User: The target is a group-specific protein from Bacillales: MSNTLQGNIITGVFDAEASAFEIQKVKSFSTQSVLNKHQCETLYNYLLLHEEDEGGQIITLYDQMPLMLTRQEICSLKKDLENIKKLYQ

The starting binder is a nanobody: ELQLVESGGGLVQAGGSLTVSCAASGRPLSDFNMGWSRQAPGKERELVAVIFRSGSTIYADTVKGRFTISRDNAKNTLYLQMNSLKPEDTAMYYCAALFSLGTGETYWGQGTQVTVSG

Predicted complex (target, then binder):
């Protein structure tokens, strides 16, 4: 059974029993990060607050990887997260 | 609230060295993944270095081997030691507490100018 999402920025698989999205790729980087509902909402709300910042944003996923996001990439990631948010109970 | 104030910028000859500092108040730096970014006029913002809460560090390829990020938790201060400076290192340098899923917050300082002549 595949709950794979291949978004513009983020690729991963939703685990319905854990109610968690397992991130497999962010931009060009492979990762093993997991997003629960709260974490997904936290990231989405952050991107929404900063979507108009012309200089883009730098985020860190856990203590492992910094990501430089342009304004366009913020918009794309926000859309990916909208689709992921729908998967949580 | 975390407040960040950069200092130590100035004019330096090519090949020289400079340390910029970022004094934090309101919260411990150790709560955050901390970083330095820079922006020159007319150019995109560039990530320079990150020190994670774990103490691990990452550097941009353009500065690797020349720059060192460090922190002193007792003084609540972040540092960037810059050696072998080049004119292309000229930029406004910004200290930041970077977004993470645990904190959900980000904070930036106002920047300190570094100008490399020659």
């Amino acid at each position: 059974m595949s709950n794979t999402l291949q978004g513009n920025i983020i690729t991963g698989v939703f685990d319905a029993e854990a109610s968690a999205f397992e991130i497999q790729k962010v931009k060009s980087f492979s990762t093993q990060s997991v997003l629960n509902k709260h974490q997904c909402e936290t990231l989405y709300n952050y991107l929404l607050l900063h979507e108009e910042d012309e200089g883009g944003q730098i985020i860190t996923l856990y203590d492992q990887m910094p990501l430089m996001l342009t304004r366009q990439e913020i918009c794309s990631l926000k859309k990916d997260l909208e689709n992921i948010k729908k998967l949580y109970q | 609230e975390l407040q960040l104030v950069e200092s130590g910028g100035g004019l330096v000859q090519a090949g020289g060295s400079l340390t910029v500092s970022c004094a934090a108040s309101g919260r411990p730096l150790s709560d955050f993944n901390m970083g330095w970014s820079r922006q020159a006029p007319g150019k995109e913002r560039e990530l320079v270095a990150v020190i994670f809460r774990s103490g691990s560090t990452i550097y941009a390829d353009t500065v690797k081997g020349r720059f060192t990020i460090s922190r002193d938790n007792a003084k609540n201060t972040l540092y960037l030691q810059m050696n072998s400076l080049k004119p292309e290192d000229t930029a406004m340098y910004y200290c930041a507490a970077l977004f993470s899923l645990g904190t959900g917050e980000t904070y930036w300082g106002q920047g300190t100018q570094v100008t490399v002549s020659g």

Where do they meet?

Advisor: The site centres on a target strand and loop spanning Ile58 to Pro66, together with Leu35 and a helix bearing Gln39, Thr42, Leu43 and Tyr46. Numbering is sequential along each chain. All structures and outcomes are computed rather than measured, with each effect drawn from comparing predicted interfaces. Each mutant is built on, and judged against, the incumbent, the best design so far.

User: Binder Ser100, in CDR3, grazes target Thr60. What is the effect of p.Ser100Thr?

Advisor: Negative, as predicted. The mutant has no reliably modelled pose, so contacts cannot explain why.

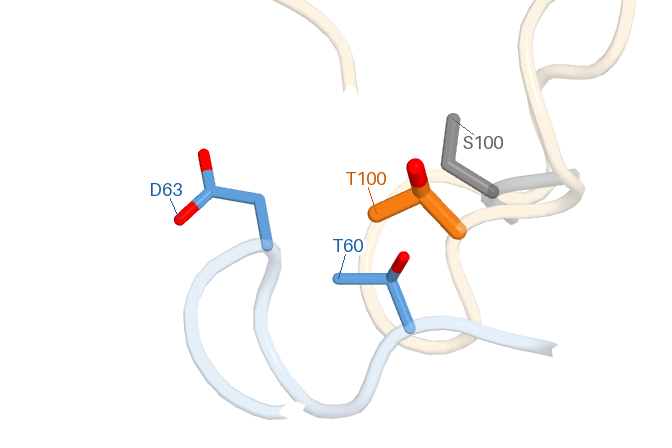
Close-up of p.Ser100Thr, with the old side chain gray, the new one orange, and target Thr60 and Asp63 blue. Each close-up shows one of several predicted models, with close polar atoms joined by dashes; only those that persist from model to model count as bonds in the text.

User: Binder Ile58, in CDR2, rests on target Pro66. Suppose p.Ile58Phe is introduced. What happens?

Advisor: Binding is predicted to improve, and this mutant becomes the incumbent. Phe58 touches target Met65 as well as Pro66, so the larger ring probably covers more of this nonpolar patch.

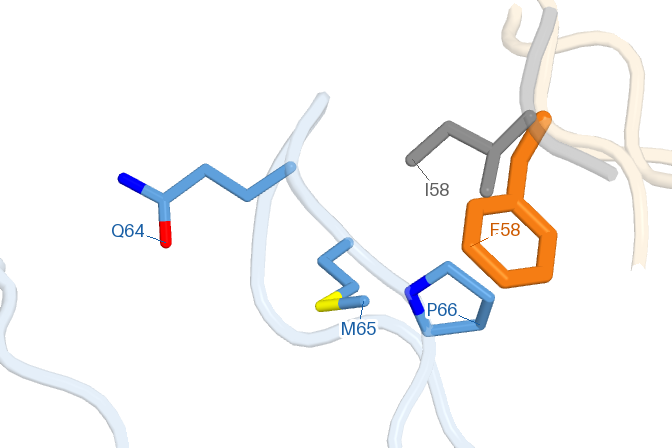
The p.Ile58Phe substitution beside target Gln64, Met65 and Pro66.

User: In CDR3, binder Phe99 sits against target Thr42, Leu43, Tyr46 and Ile59, while its backbone hydrogen-bonds to Thr60. Binder Thr106 also touches Tyr46. Is p.Phe99Leu with p.Thr106Tyr tighter or looser?

Advisor: Far looser, by prediction, with no dependable pose. Leucine may underfill the space, or tyrosine may crowd the target helix, but this mutant cannot separate the two.

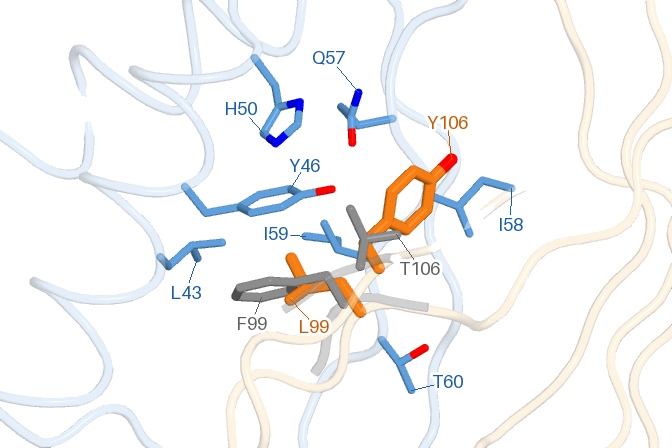
The p.Phe99Leu and p.Thr106Tyr substitutions with target residues including Leu43, Tyr46, His50 and Ile59.

User: What is your verdict on p.Phe99Asn alone, replacing that same ring between the target's helix and strand?

Advisor: A large predicted hindrance. No trustworthy pose emerges; a small polar amide presumably cannot replace the ring's nonpolar packing.

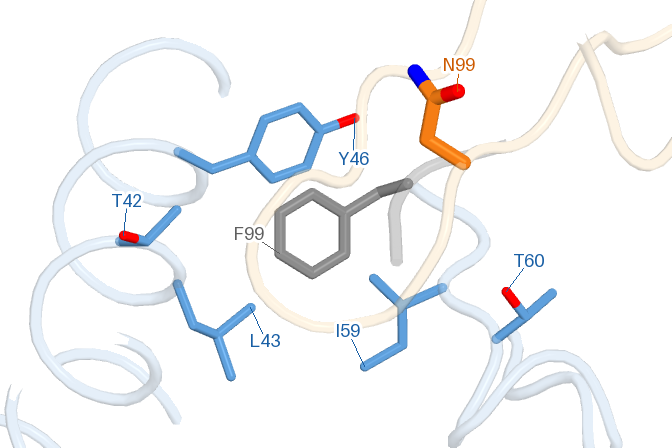
The p.Phe99Asn substitution amid target Thr42, Leu43, Tyr46, Ile59 and Thr60.

User: Categorise p.Phe99His, which puts a different ring there.

Advisor: Strongly affinity-reducing in the prediction, again without a settled pose. Histidine is smaller and more polar than phenylalanine, which suggests that aromaticity alone is insufficient.

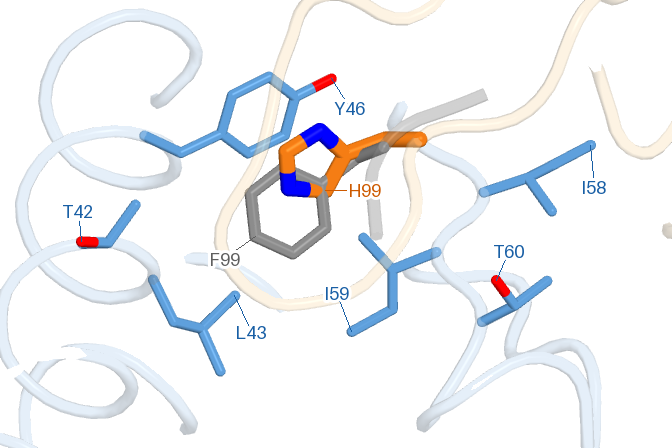
The p.Phe99His substitution with nearby target residues, including Leu43, Tyr46 and Ile59.

User: And the effect of p.Phe99Tyr, which adds a hydroxyl to the original ring?

Advisor: Predicted to be negative. Tyr99 keeps the backbone bonds to target Thr60 and hydrogen-bonds to the backbone of Leu43, but loses Thr42. Binder Val50 also loses target Pro66, and binder Phe58 loses Met65. Accommodating the hydroxyl may shift the binder.

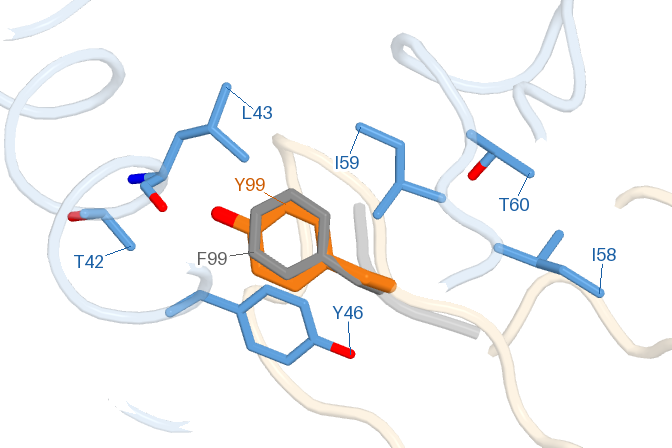
The p.Phe99Tyr substitution among target residues including Thr42, Leu43 and Tyr46.

User: Suppose p.Phe99Glu puts a charge in the ring's place.

Advisor: Predicted binding weakens. Glu99 retains target Tyr46, Ile59 and the Thr60 bonds, but not Thr42 or Leu43. Binder Leu101 loses target Gln39, and binder Asn33 trades packing against Thr60 for a hydrogen bond to the target's Tyr62 backbone. Phenylalanine seems to fit this space best, though the contacts do not explain why glutamate costs less than asparagine or histidine.

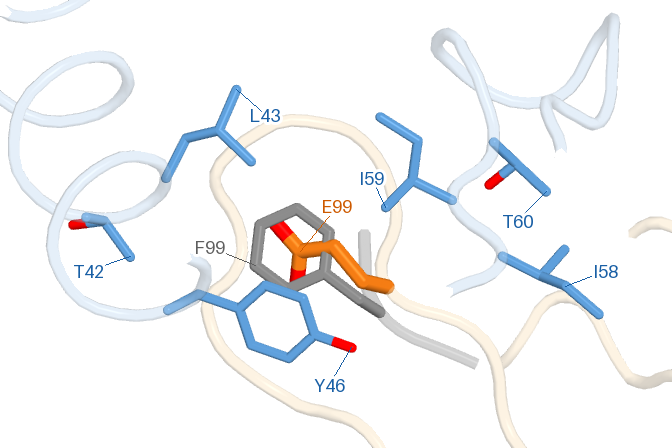
The p.Phe99Glu substitution with target residues including Tyr46, Ile59 and Thr60.

User: Binder Asn33, in CDR1, touches and hydrogen-bonds to target Thr60. Is the p.Asn33Tyr mutant tighter or looser?

Advisor: Much looser in the model, which cannot place it with confidence. A bulky ring probably does not fit where the short amide bonds.

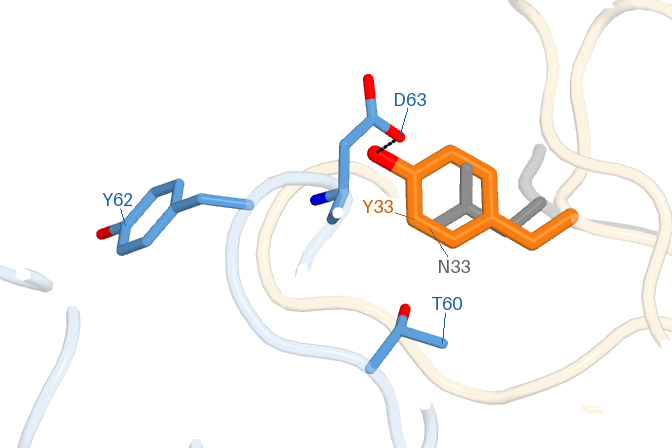
The p.Asn33Tyr substitution near target Thr60, Tyr62 and Asp63.

User: Binder Ser100 still skims target Thr60. With Phe58 now present, is p.Ser100Thr a help, a hindrance or neither?

Advisor: A predicted hindrance again. Thr100 only brushes target Thr60, Tyr62 and Asp63. Binder Leu101 gains target Leu43, while binder Phe58 loses Met65. The branched side chain may nudge CDR3 without adding a firm contact of its own.

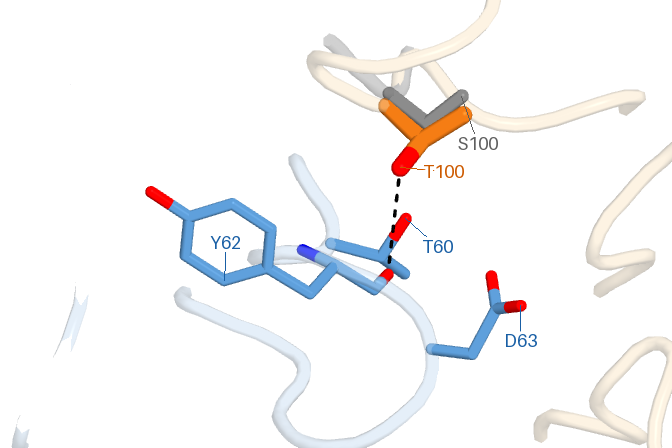
The p.Ser100Thr substitution beside target Thr60, Tyr62 and Asp63.

User: Binder Arg53, in CDR2, makes only glancing contact with target Asp63, as Ser100 does with Thr60. Categorise p.Arg53Trp with p.Ser100His.

Advisor: Affinity-reducing, by prediction. Trp53 lies against target Asp63 and hydrogen-bonds to it, His100 hardly reaches Thr60, and binder Asn33 loses its packing there. Neither substitution can be blamed alone, but an added hydrogen bond evidently guarantees nothing.

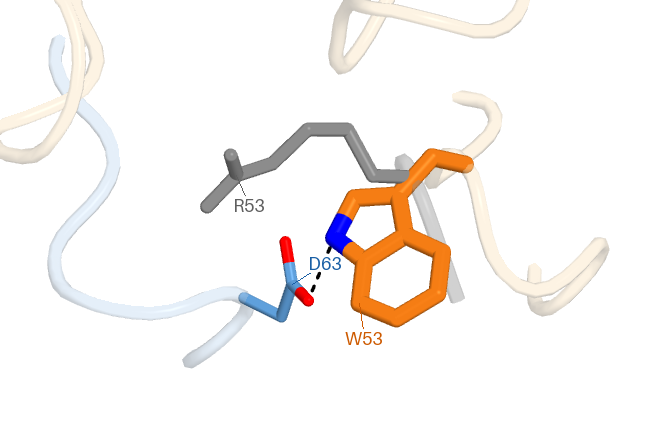
The p.Arg53Trp substitution next to target Asp63.

User: Binder Gly102, in CDR3, has no lasting contact with the target. What is the effect of p.Gly102Glu?

Advisor: Positive in the prediction, so Glu102 joins Phe58 in the incumbent. It makes no consistent contact either, leaving the gain unexplained. One possibility is that replacing flexible glycine steadies the loop.

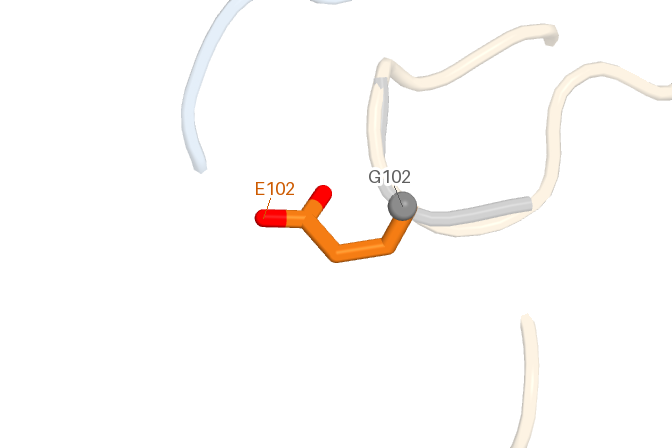
The p.Gly102Glu substitution, with no target residue close enough to draw.

User: Binder Phe52, in CDR2, lies across target Thr60, Asp63, Gln64 and Met65. What happens with p.Phe52Leu?

Advisor: Binding is expected to weaken greatly. Leu52 reaches only Asp63 and Gln64, and binder Leu98 also loses target Thr60. The broad ring probably spans this loop in a way leucine cannot.

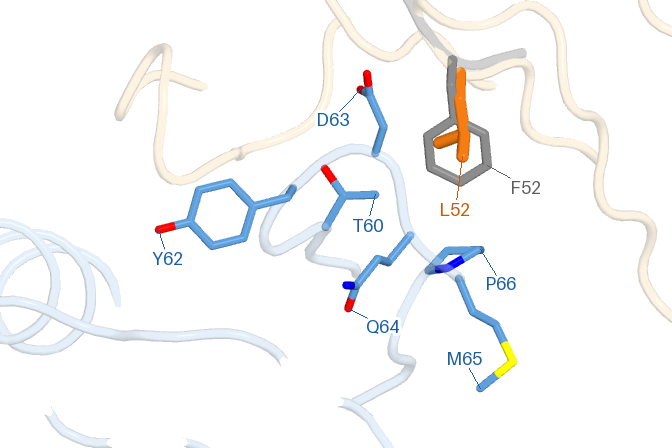
The p.Phe52Leu substitution with target residues including Thr60, Asp63, Gln64 and Met65.

User: In the incumbent, binder Thr106 both touches and hydrogen-bonds to target Tyr46. Is p.Thr106Ile tighter or looser?

Advisor: Looser, as modelled. Ile106 still leans on Tyr46 but has no hydroxyl, and the missing hydrogen bond is the likely cost.

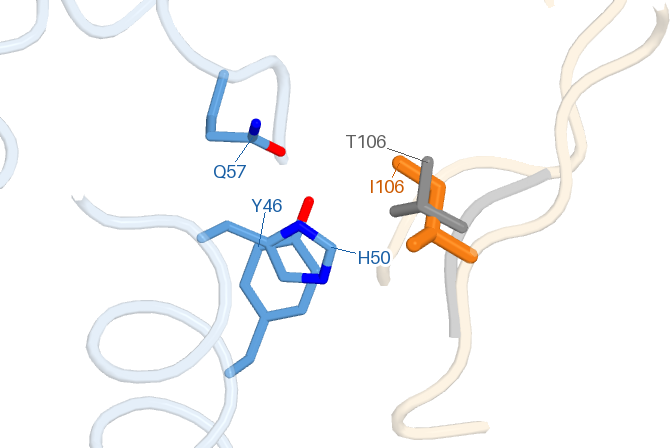
The p.Thr106Ile substitution near target Tyr46, His50 and Gln57.

User: Binder Ser54, in CDR2, rests against target Asp63. Your verdict on p.Ser54His?

Advisor: Neither help nor hindrance: predicted binding is about the same, and the incumbent keeps Ser54. His54 adds a hydrogen bond to Asp63, but binder Phe52 loses target Met65 and binder Thr106 loses its bond to Tyr46. These changes may cancel.

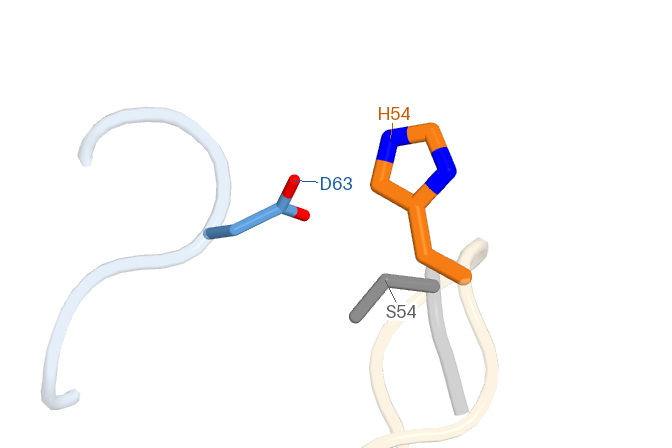
The p.Ser54His substitution beside target Asp63.

User: Categorise p.Thr106Trp, replacing the threonine bonded to target Tyr46.

Advisor: Predicted to reduce affinity. Trp106 touches target Tyr46, Leu49 and His50 and hydrogen-bonds to His50, while binder Arg45 reaches target Gly55. However, the Tyr46 bond is gone, and binder Glu102 comes near the similarly negative target Asp63. Those costs may outweigh the wider contact.

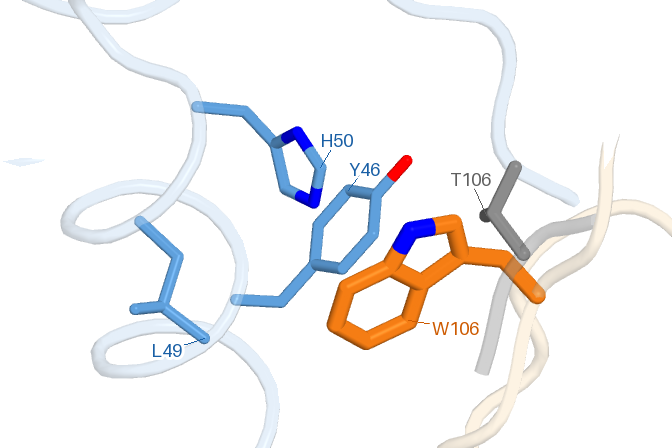
The p.Thr106Trp substitution with target Tyr46, Leu49 and His50.

User: Binder Arg53 still grazes target Asp63, and Thr106 still bonds to Tyr46. What is the effect of p.Arg53Val with p.Thr106Ser?

Advisor: Positive, by prediction, making this the incumbent. Val53 has no persistent target contact, while Ser106 keeps both the packing and the hydrogen bond with Tyr46. Binder Leu47 gains target Met68, and binder Phe52 loses Met65. Smaller side chains may let the binder settle better, but neither substitution can be credited alone.

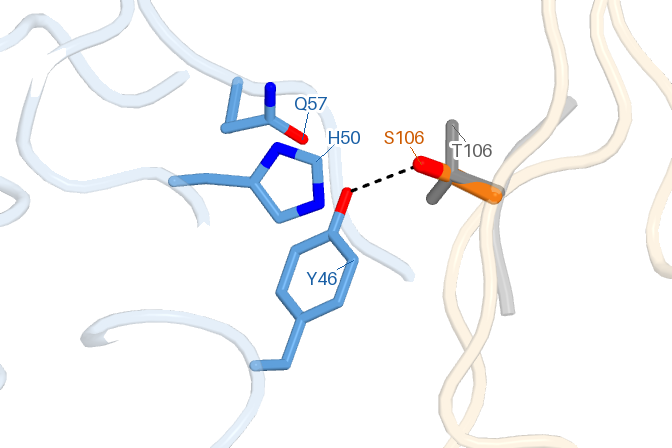
The p.Thr106Ser substitution near target Tyr46, His50 and Gln57.

User: Which design ranks best overall?

Advisor: The one carrying p.Arg53Val, p.Ile58Phe, p.Gly102Glu and p.Thr106Ser: ELQLVESGGGLVQAGGSLTVSCAASGRPLSDFNMGWSRQAPGKERELVAVIFVSGSTFYADTVKGRFTISRDNAKNTLYLQMNSLKPEDTAMYYCAALFSLETGESYWGQGTQVTVSG

Its predicted binding is far better than the starting design's, and its interface is modelled with confidence.

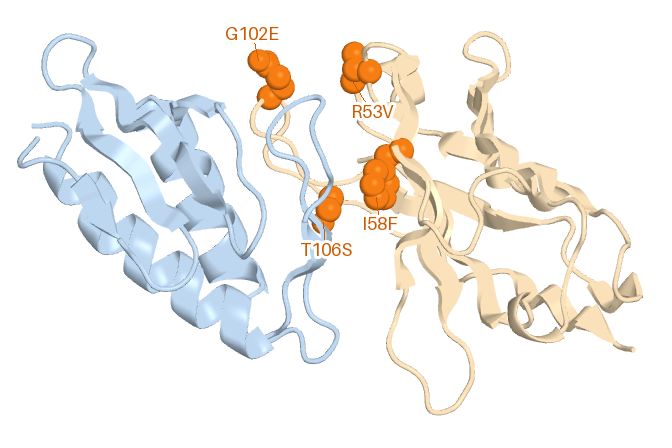
The whole final complex, with the target pale blue, the binder pale orange and side chains that differ from the start as orange spheres.

User: What does this target want from a binder?

Advisor: The predictions favor a nonpolar core around hydrogen bonds to target Thr60. Binder Phe99 fills the space between helix and strand while its backbone pairs with Thr60, compact Asn33 bonds to the same residue, and Phe52 spans the adjoining loop. Binder Leu47, Val50, Leu98 and Leu101 add nonpolar packing, though no mutant tests them.

Around that core, they favor phenylalanine at binder position 58, over target Pro66, and a small hydroxyl side chain at 106 that bonds to target Tyr46. Binder Glu102 is favored without steady contact, and Val53 is supported only alongside Ser106.

They argue against replacing binder Phe99, shrinking Phe52, enlarging Asn33 or Ser100, and giving up the hydrogen bond to target Tyr46 for a bulkier side chain, even one that touches more of the target.